# A nanobody on two helices of a thioredoxin-like domain

The surface this nanobody covers is made of two helices and their neighbouring loops, with both charged and nonpolar side chains exposed. It belongs to a spermatogenesis-associated protein 20-like TRX domain-containing protein. Every structure and change in binding described here is computed, and none is measured.

Target sequence: MPNRLAKETSPYLLQHAENPVDWYPWGEEATSLARLRNKPILLSIGYSACHWCHVMERESFEDHTVAALMNELFVNVKVDREERPDIDQIYMKAVQAMTGGGGWPLTAFLTPEGTPFYGGTYFPPVPHQGIPSFTQVLRAAADAYKTRPDDVRGPGRKVISSNQKSICSDKGN

Starting nanobody: QVQLQESGGGLVQAGGSLRLSCAASGNILSTYAMGWYRQAPGKEREFVAAITPTGRTYYADSVKGRFTISRDNAKNTVYLQMNSLKPEDTAVYYCASDYGPYWGQGTQVTVSS

Co-folded model of the target and the binder:
Amino acid sequence: MPNRLAKETSPYLLQHAENPVDWYPWGEEATSLARLRNKPILLSIGYSACHWCHVMERESFEDHTVAALMNELFVNVKVDREERPDIDQIYMKAVQAMTGGGGWPLTAFLTPEGTPFYGGTYFPPVPHQGIPSFTQVLRAAADAYKTRPDDVRGPGRKVISSNQKSICSDKGN
Amino acid sequence: QVQLQESGGGLVQAGGSLRLSCAASGNILSTYAMGWYRQAPGKEREFVAAITPTGRTYYADSVKGRFTISRDNAKNTVYLQMNSLKPEDTAVYYCASDYGPYWGQGTQVTVSS
């Protein structure tokens, strides 16, 4: 059964419509669901010509067991940077601040209000050269969301003020 | 590294039942999503069923209503109950976890008509 990306027009988003991951486009439905279920958002950003975006899709987003974990832990949002360069710019800056590097695929973990608290770019299916596996990252991000103090997970106040100064703060520790 | 051992396969008549087991080398079921896959001769490996750490289940359309995935955390074992078996269910069945592309050795299921 296709996910919600099947109703989009972006070729990059349509490419992911048959993934077992329950992808949402960026919008109110995804953020409302994240608030309702008290789940973090997994934001994945890429574009049609991105080689590593397609590698990550094959290795992880097409894997039904990995997708089952993603669907349990997160509200999963896919963005085409060519459709939404504004969203790409905001979260690319956040990941660069967190990790010192950036690029696509971009993987950011957000509170339901859109505050980034964890992120990176490409994650392999098994640990490689000091990079954790994608599912290790998924569990770490979900655990960080559940165990963070309420002021880190609070409403959008930190999102608004943090987007300019401390987007990816390690405030939780 | 997790080691997975499938068992419970065999020869069964169409309409019959089998239960497959996947024993894991560690206390991992409360942490990892687990899945069953199968590969028939000359075909690519395909998804059959998955179960998450909290017990949410997923099934391929071809097996919905006939197969049930379950787990026993105390035994660190995942099961696949296969009912109403058909000749097209004949395959080697593999267990996998969400941690990388590691597979068990597989167990053969053969469904005679």
């Amino acid at each position: 059964m296709p996910n919600r990306l099947a109703k989009e027009t972006s070729p990059y988003l349509l490419q992911h419509a048959e993934n077992p991951v329950d992808w949402y486009p960026w919008g109110e439905e995804a953020t409302s669901l994240a608030r309702l279920r008290n789940k973090p958002i997994l934001l994945s950003i890429g574009y049609s010509a991105c080689h590593w975006c397609h590698v990550m899709e094959r290795e992880s987003f097409e894997d039904h067991t990995v997708a089952a974990l993603m669907n349990e832990l997160f509200v999963n949002v896919k963005v085409d940077r060519e459709e939404r360069p504004d969203i790409d710019q905001i979260y690319m800056k956040a990941v660069q601040a967190m990790t010192g590097g950036g690029g696509w695929p971009l993987t950011a973990f957000l509170t339901p209000e859109g505050t980034p608290f964890y992120g990176g770019t490409y994650f392999p299916p098994v640990p490689h050269q000091g990079i954790p596996s994608f599912t290790q990252v998924l569990r770490a991000a979900a655990d960080a969301y559940k165990t963070r103090p309420d002021d880190v997970r609070g409403p959008g106040r930190k999102v608004i003020s943090s987007n300019q100064k401390s987007i990816c703060s390690d405030k939780g520790n | 590294q997790v080691q997975l051992q499938e068992s419970g396969g065999g020869l069964v008549q169409a309409g019959g039942s089998l239960r497959l087991s996947c024993a894991a080398s560690g206390n991992i079921l409360s942490t990892y999503a687990m899945g069953w896959y199968r590969q028939a001769p000359g075909k690519e490996r395909e998804f059959v069923a998955a179960i998450t750490p909290t017990g949410r289940t997923y099934y391929a359309d071809s097996v919905k209503g006939r197969f049930t995935i379950s787990r026993d955390n105390a035994k660190n074992t995942v099961y696949l109950q296969m009912n109403s078996l058909k000749p097209e269910d004949t395959a080697v069945y593999y267990c996998a976890s969400d941690y990388g592309p590691y597979w068990g050795q597989g167990t053969q299921v053969t469904v005679s008509s």

Residues are numbered sequentially along each chain, not by an antibody scheme. CDR1, CDR2 and CDR3 are the nanobody's binding loops. Each variant is built from and compared with the parent, the best design so far.

## CDR3 and CDR1

The first variant puts tryptophan in place of Asp98 and methionine in place of Gly100, both in CDR3. It is predicted to bind far more weakly than the parent. Asp98 forms a salt bridge with the target's Arg139, while Gly100 hydrogen-bonds backbone to backbone with the target's Pro125. The variant has no reliable pose; lost charge or added bulk could be responsible, and the swaps cannot be separated.

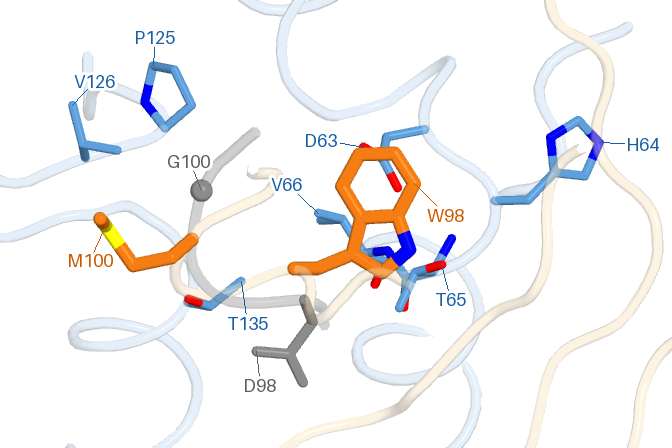
Tryptophan at 98 and methionine at 100 overlaid on the parent's pose, with old side chains gray, new ones orange and target residues, including Thr65, Pro125 and Thr135, blue. Throughout, dashed lines are the polar contacts of just the one model drawn; a bond that most other predictions lack is treated as absent in the text.

With isoleucine in place of Pro101, also in CDR3, the modelled complex weakens sharply and its arrangement becomes uncertain. The proline only grazes the target's Pro125 and Val126, so contacts explain little. Its ring restricts the backbone and may hold CDR3 in shape.

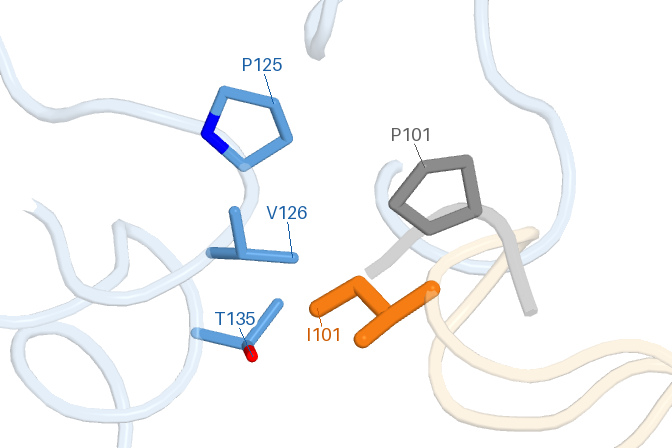
Isoleucine at 101 overlaid on the parent's pose, near target Pro125, Val126 and Thr135.

For glycine in place of Tyr32 in CDR1, predicted binding drops steeply. The tyrosine lies against the target's Arg139, and aromatic rings make good partners for arginine. Glycine removes the ring and frees the backbone, either of which might explain why no convincing pose emerges.

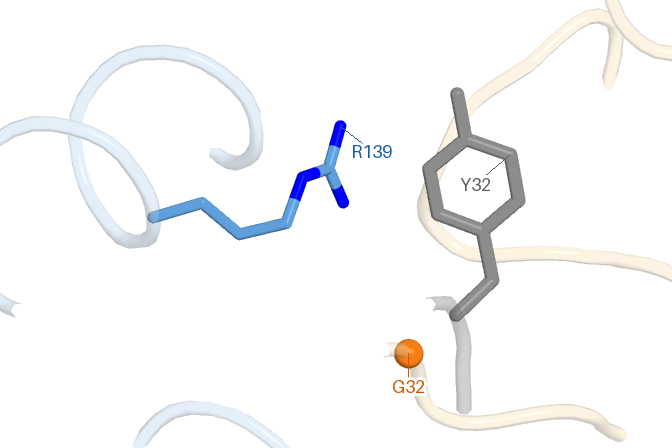
Glycine in place of Tyr32, beside target Arg139.

## Around Glu72, Arg139 and Thr65

Given glycine in place of Thr54 in CDR2, the nanobody is expected to bind more readily. Threonine packs against the target's Glu72 and hydrogen-bonds to it through both side chain and backbone. Glycine keeps only the backbone bond, so contacts do not explain the gain; perhaps the loop turns more easily. This variant becomes the parent.

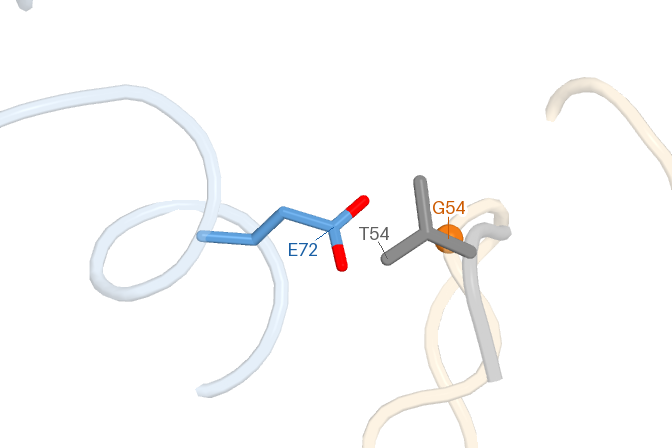
Glycine in place of Thr54, beside target Glu72.

The next variant has serine in place of Thr31 in CDR1 and glutamate in place of Asp98. Its computed binding is far weaker, with no dependable pose. In the parent, both residues engage the target's Arg139, Thr31 by packing and a backbone hydrogen bond, Asp98 by its salt bridge. Glutamate keeps the charge but may be too long for the site, although the serine could also be responsible.

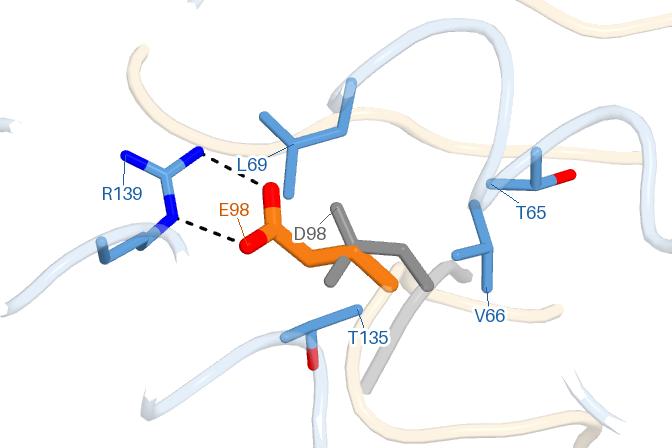
Glutamate in place of Asp98, among target Thr65, Val66, Leu69, Thr135 and Arg139.

With tyrosine in place of Gly35 at the end of CDR1 and histidine in place of Gly54, the predicted complex weakens greatly. Gly35 just brushes the target's Thr65, and Gly54 supplies the backbone bond to Glu72. The variant cannot be placed with confidence. A ring at 35 might crowd the target helix, but this pair does not isolate that effect.

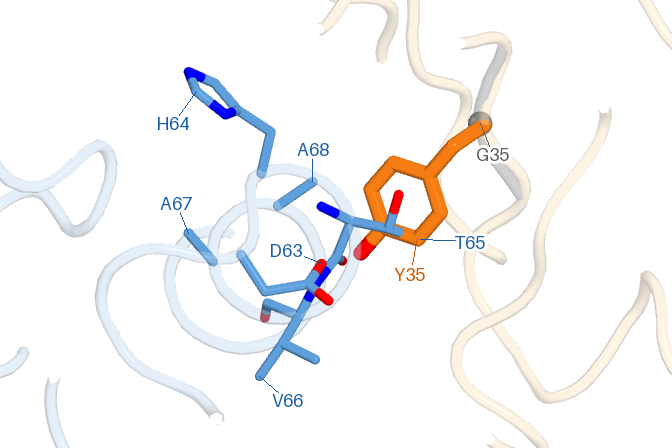
Tyrosine at 35 overlaid on the parent's pose, by the target stretch from Asp63 to Ala68.

For tyrosine in place of Pro101, expected binding falls a long way. The proline's light touch on the target's Val126 gives way to an unsettled pose. Since branched and aromatic replacements fare alike, the proline's backbone constraint or compact size probably matters.

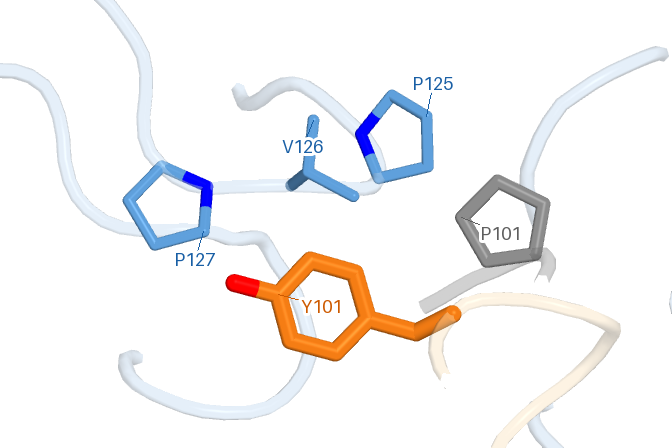
Tyrosine at 101 overlaid on the parent's pose, near target Pro125, Val126 and Pro127.

## CDR2 and the helix bearing Ala68

Given isoleucine in place of Pro53 in CDR2, the nanobody is predicted to bind much less readily. The proline rests on the target's Leu69, whereas the variant finds no trustworthy pose. Isoleucine is also nonpolar, so the ring's shape or rigidity seems to be what counts.

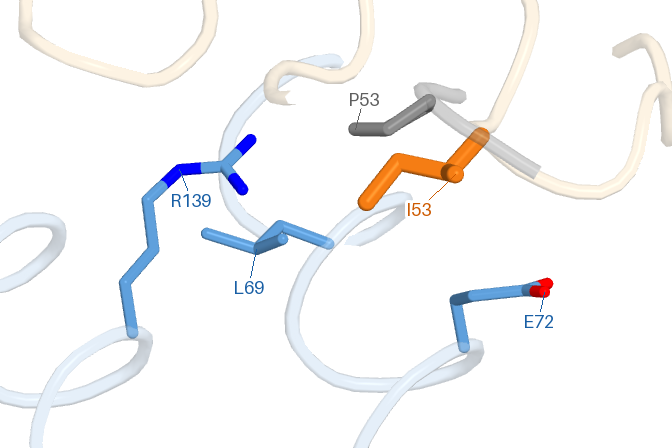
Isoleucine in place of Pro53, near target Leu69, Glu72 and Arg139.

A variant with methionine in place of Tyr58, further along CDR2, binds far more weakly in the model. Tyrosine packs on the target's Ala68; methionine keeps that contact and also reaches His64. The contacts alone do not explain the loss, but a flat, rigid ring may cover the small alanine better than a flexible chain.

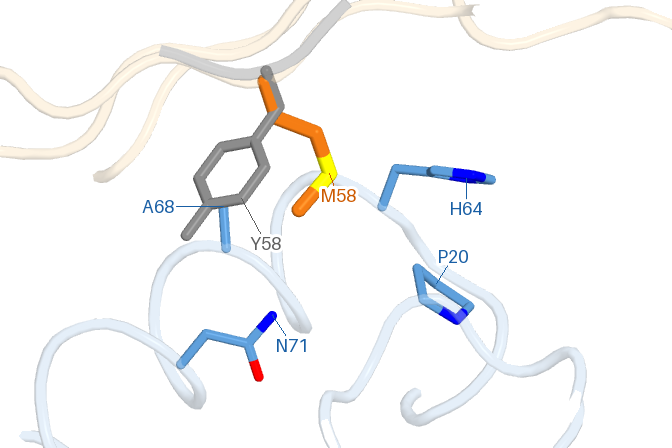
Methionine in place of Tyr58, near target His64, Ala68 and Asn71.

With histidine in place of Gly54, this time alone, the predicted complex weakens. Histidine retains the backbone bond to the target's Glu72 and adds packing and a side-chain hydrogen bond. As with threonine, those extras apparently fail to repay the cost of a side chain here. The loss is milder than in the earlier pair, suggesting that tyrosine at 35 contributed there.

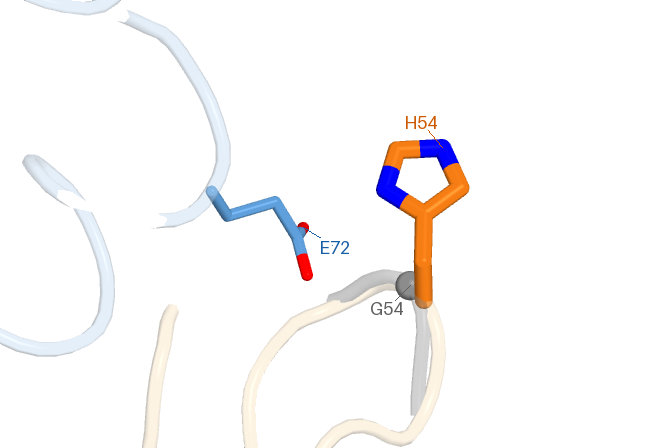
Histidine in place of Gly54, beside target Glu72.

For tyrosine in place of Gly54, computed binding goes far down. The ring packs on the target's Glu72 and Leu73, but the backbone bond to Glu72 disappears, as does the contact between the nanobody's Pro53 and the target's Leu69. The bulk appears to dislodge the loop.

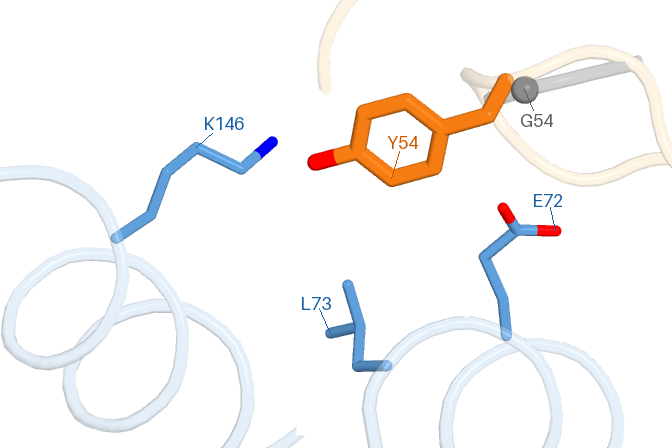
Tyrosine in place of Gly54, near target Glu72, Leu73 and Lys146.

Given proline in place of Gly35, the nanobody is expected to bind far less readily, and its position is unresolved. Glycine's faint contact with the target's Thr65 hardly explains this. There may be little room here, and proline could also distort the nanobody's own strand.

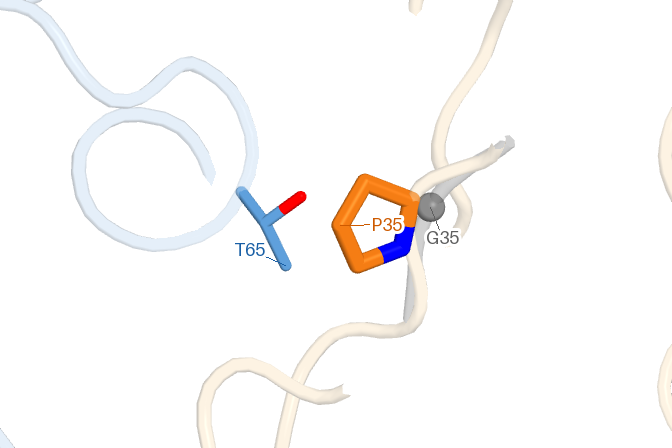
Proline at 35 overlaid on the parent's pose, beside target Thr65.

The variant with leucine in place of Tyr58 is predicted to bind far more weakly. No credible pose replaces the one in which tyrosine covers the target's Ala68. Together with methionine, this suggests that nonpolar character cannot substitute for the aromatic side chain.

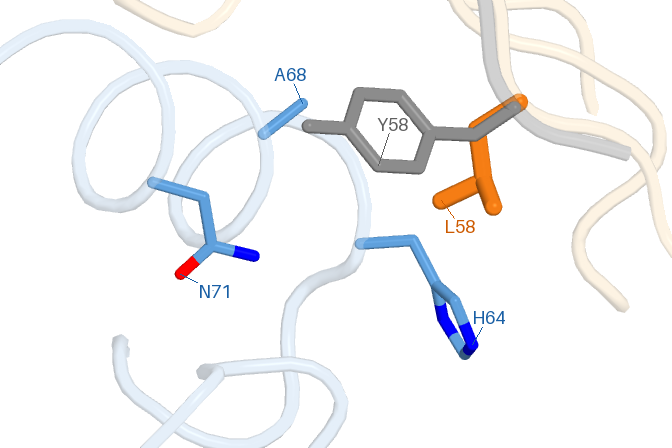
Leucine in place of Tyr58, near target His64, Ala68 and Asn71.

With glycine in place of Ala50 and proline in place of Tyr58, both in CDR2, the modelled complex weakens severely and has no clear arrangement. In the parent, Ala50 skims the target's His64 and Ala68, while Tyr58 packs on Ala68. Losing the tyrosine could be enough, judging by the single swaps, so glycine's effect remains unknown.

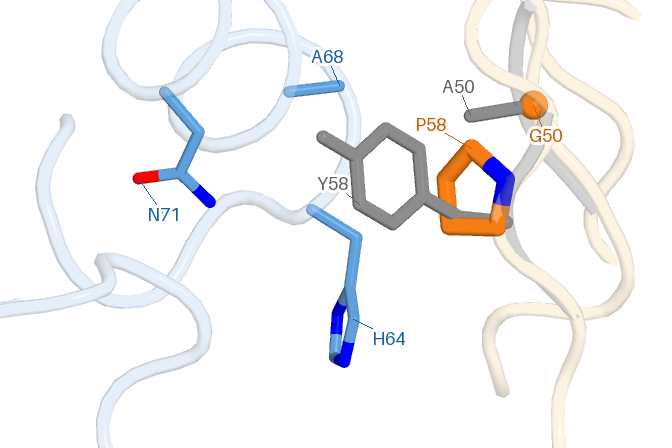
Glycine at 50 and proline at 58 overlaid on the parent's pose, near target His64, Ala68 and Asn71.

## The helix from Thr135 to Asp143

For arginine in place of Thr31 together with serine in place of Thr52 in CDR2, predicted binding goes up. Like threonine, Arg31 packs on the target's Arg139, now bringing like charges close, but it also forms a salt bridge with Asp143. Ser52 preserves the packing on the target's Ala68 and Glu72 and the hydrogen bond to Glu72.

Elsewhere, the nanobody's Ala33 settles against the target's Thr65, Ala68 and Leu69, while Asp98 loses touch with Val66. The new salt bridge or a closer fit could explain the gain, and neither swap can take sole credit. Both pass into the new parent.

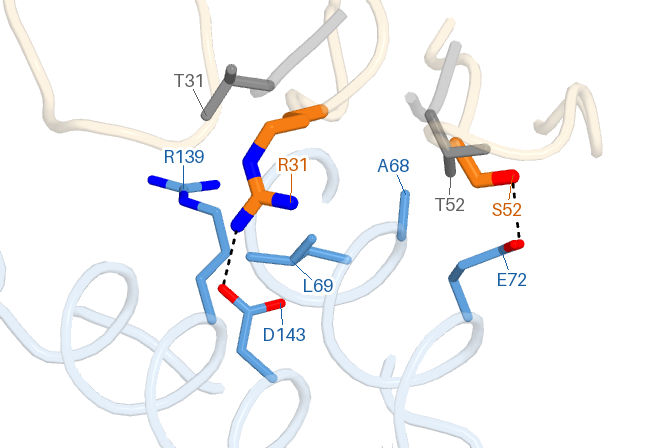
Arginine at 31 and serine at 52, with target Ala68, Leu69, Glu72, Arg139 and Asp143.

Given glycine in place of Asp98 and asparagine in place of Tyr99 in CDR3, the nanobody is expected to bind much less readily. Gly98 keeps a backbone hydrogen bond to the target's Thr135 but loses the Arg139 salt bridge and the packing on Thr65, Leu69 and Thr135. Tyr99 packs on the target's Pro127 and Gln136, whereas asparagine only grazes Ser133, Thr135 and Gln136. The missing aspartate is a plausible cause, though it is not tested alone.

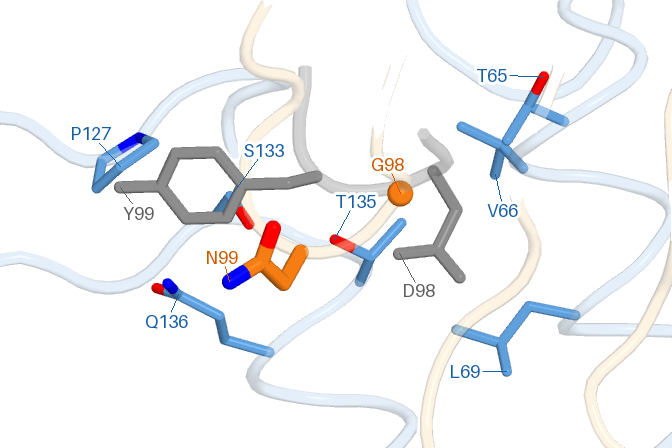
Glycine at 98 and asparagine at 99, near target Thr65, Leu69, Pro127, Thr135 and Gln136.

A variant with aspartate in place of Tyr99 is predicted to bind more strongly. It trades packing on the target's Pro127 and Gln136 for a hydrogen bond to Thr135. That residue lies near the start of a helix, where negative charge is often welcome, which may help. The ring is evidently dispensable, pointing further toward Asp98 in the preceding loss. This swap is kept.

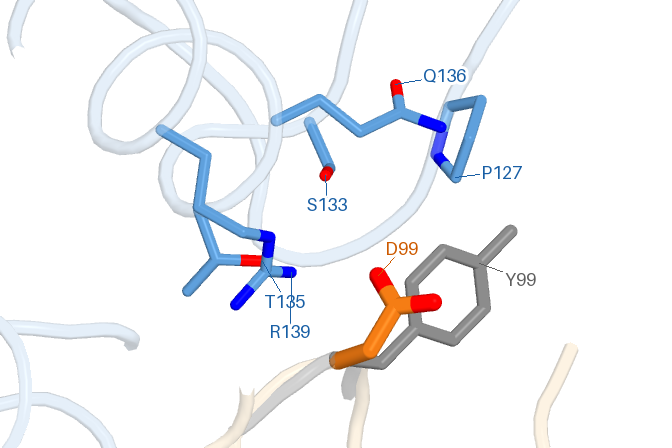
Aspartate in place of Tyr99, near target Pro127, Ser133, Thr135, Gln136 and Arg139.

## The interface as a whole

The best design carries Arg31, Ser52, Gly54 and Asp99. It has a confidently modelled interface and is predicted to bind far better than the starting nanobody.

Final nanobody: QVQLQESGGGLVQAGGSLRLSCAASGNILSRYAMGWYRQAPGKEREFVAAISPGGRTYYADSVKGRFTISRDNAKNTVYLQMNSLKPEDTAVYYCASDDGPYWGQGTQVTVSS

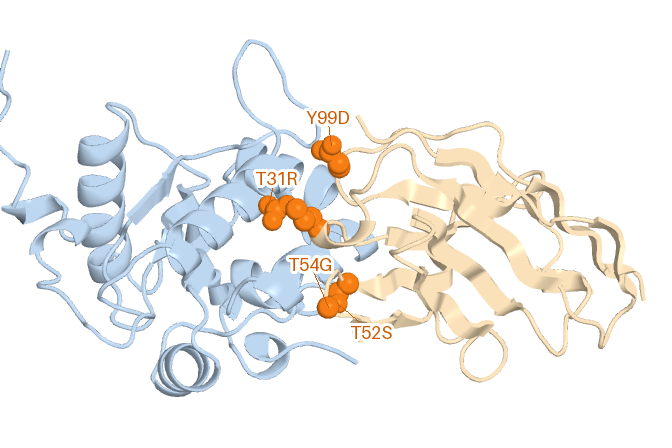
The final complex, with the target pale blue, the nanobody pale orange and side chains that differ from the start as orange spheres.

Around the target's Arg139, the predictions favor an aromatic ring at nanobody position 32 and a short acid at 98. Aspartate at 99 suits the target's Thr135, and arginine at 31 reaches Asp143, though its benefit is seen only alongside Ser52.

Along the target's His64 to Glu72, they favor close packing by the nanobody's Ala33, Pro53 and Tyr58, a small hydroxyl side chain at 52, and glycine at 54 with its backbone bonded to Glu72. The nanobody's Tyr37 hydrogen-bonds to the target's Thr65, Phe47 packs on His64 and Arg56 pairs with Asp22, but these and Ala33 are never varied.

The predictions argue against replacing the nanobody's Pro53, Pro101 or Gly35, removing the rings at 32 and 58, or adding bulk at 54. Every variant that alters Asp98 also fares much worse, always with a second swap present. On this surface, a compact, well-shaped loop appears to matter more than extra contacts.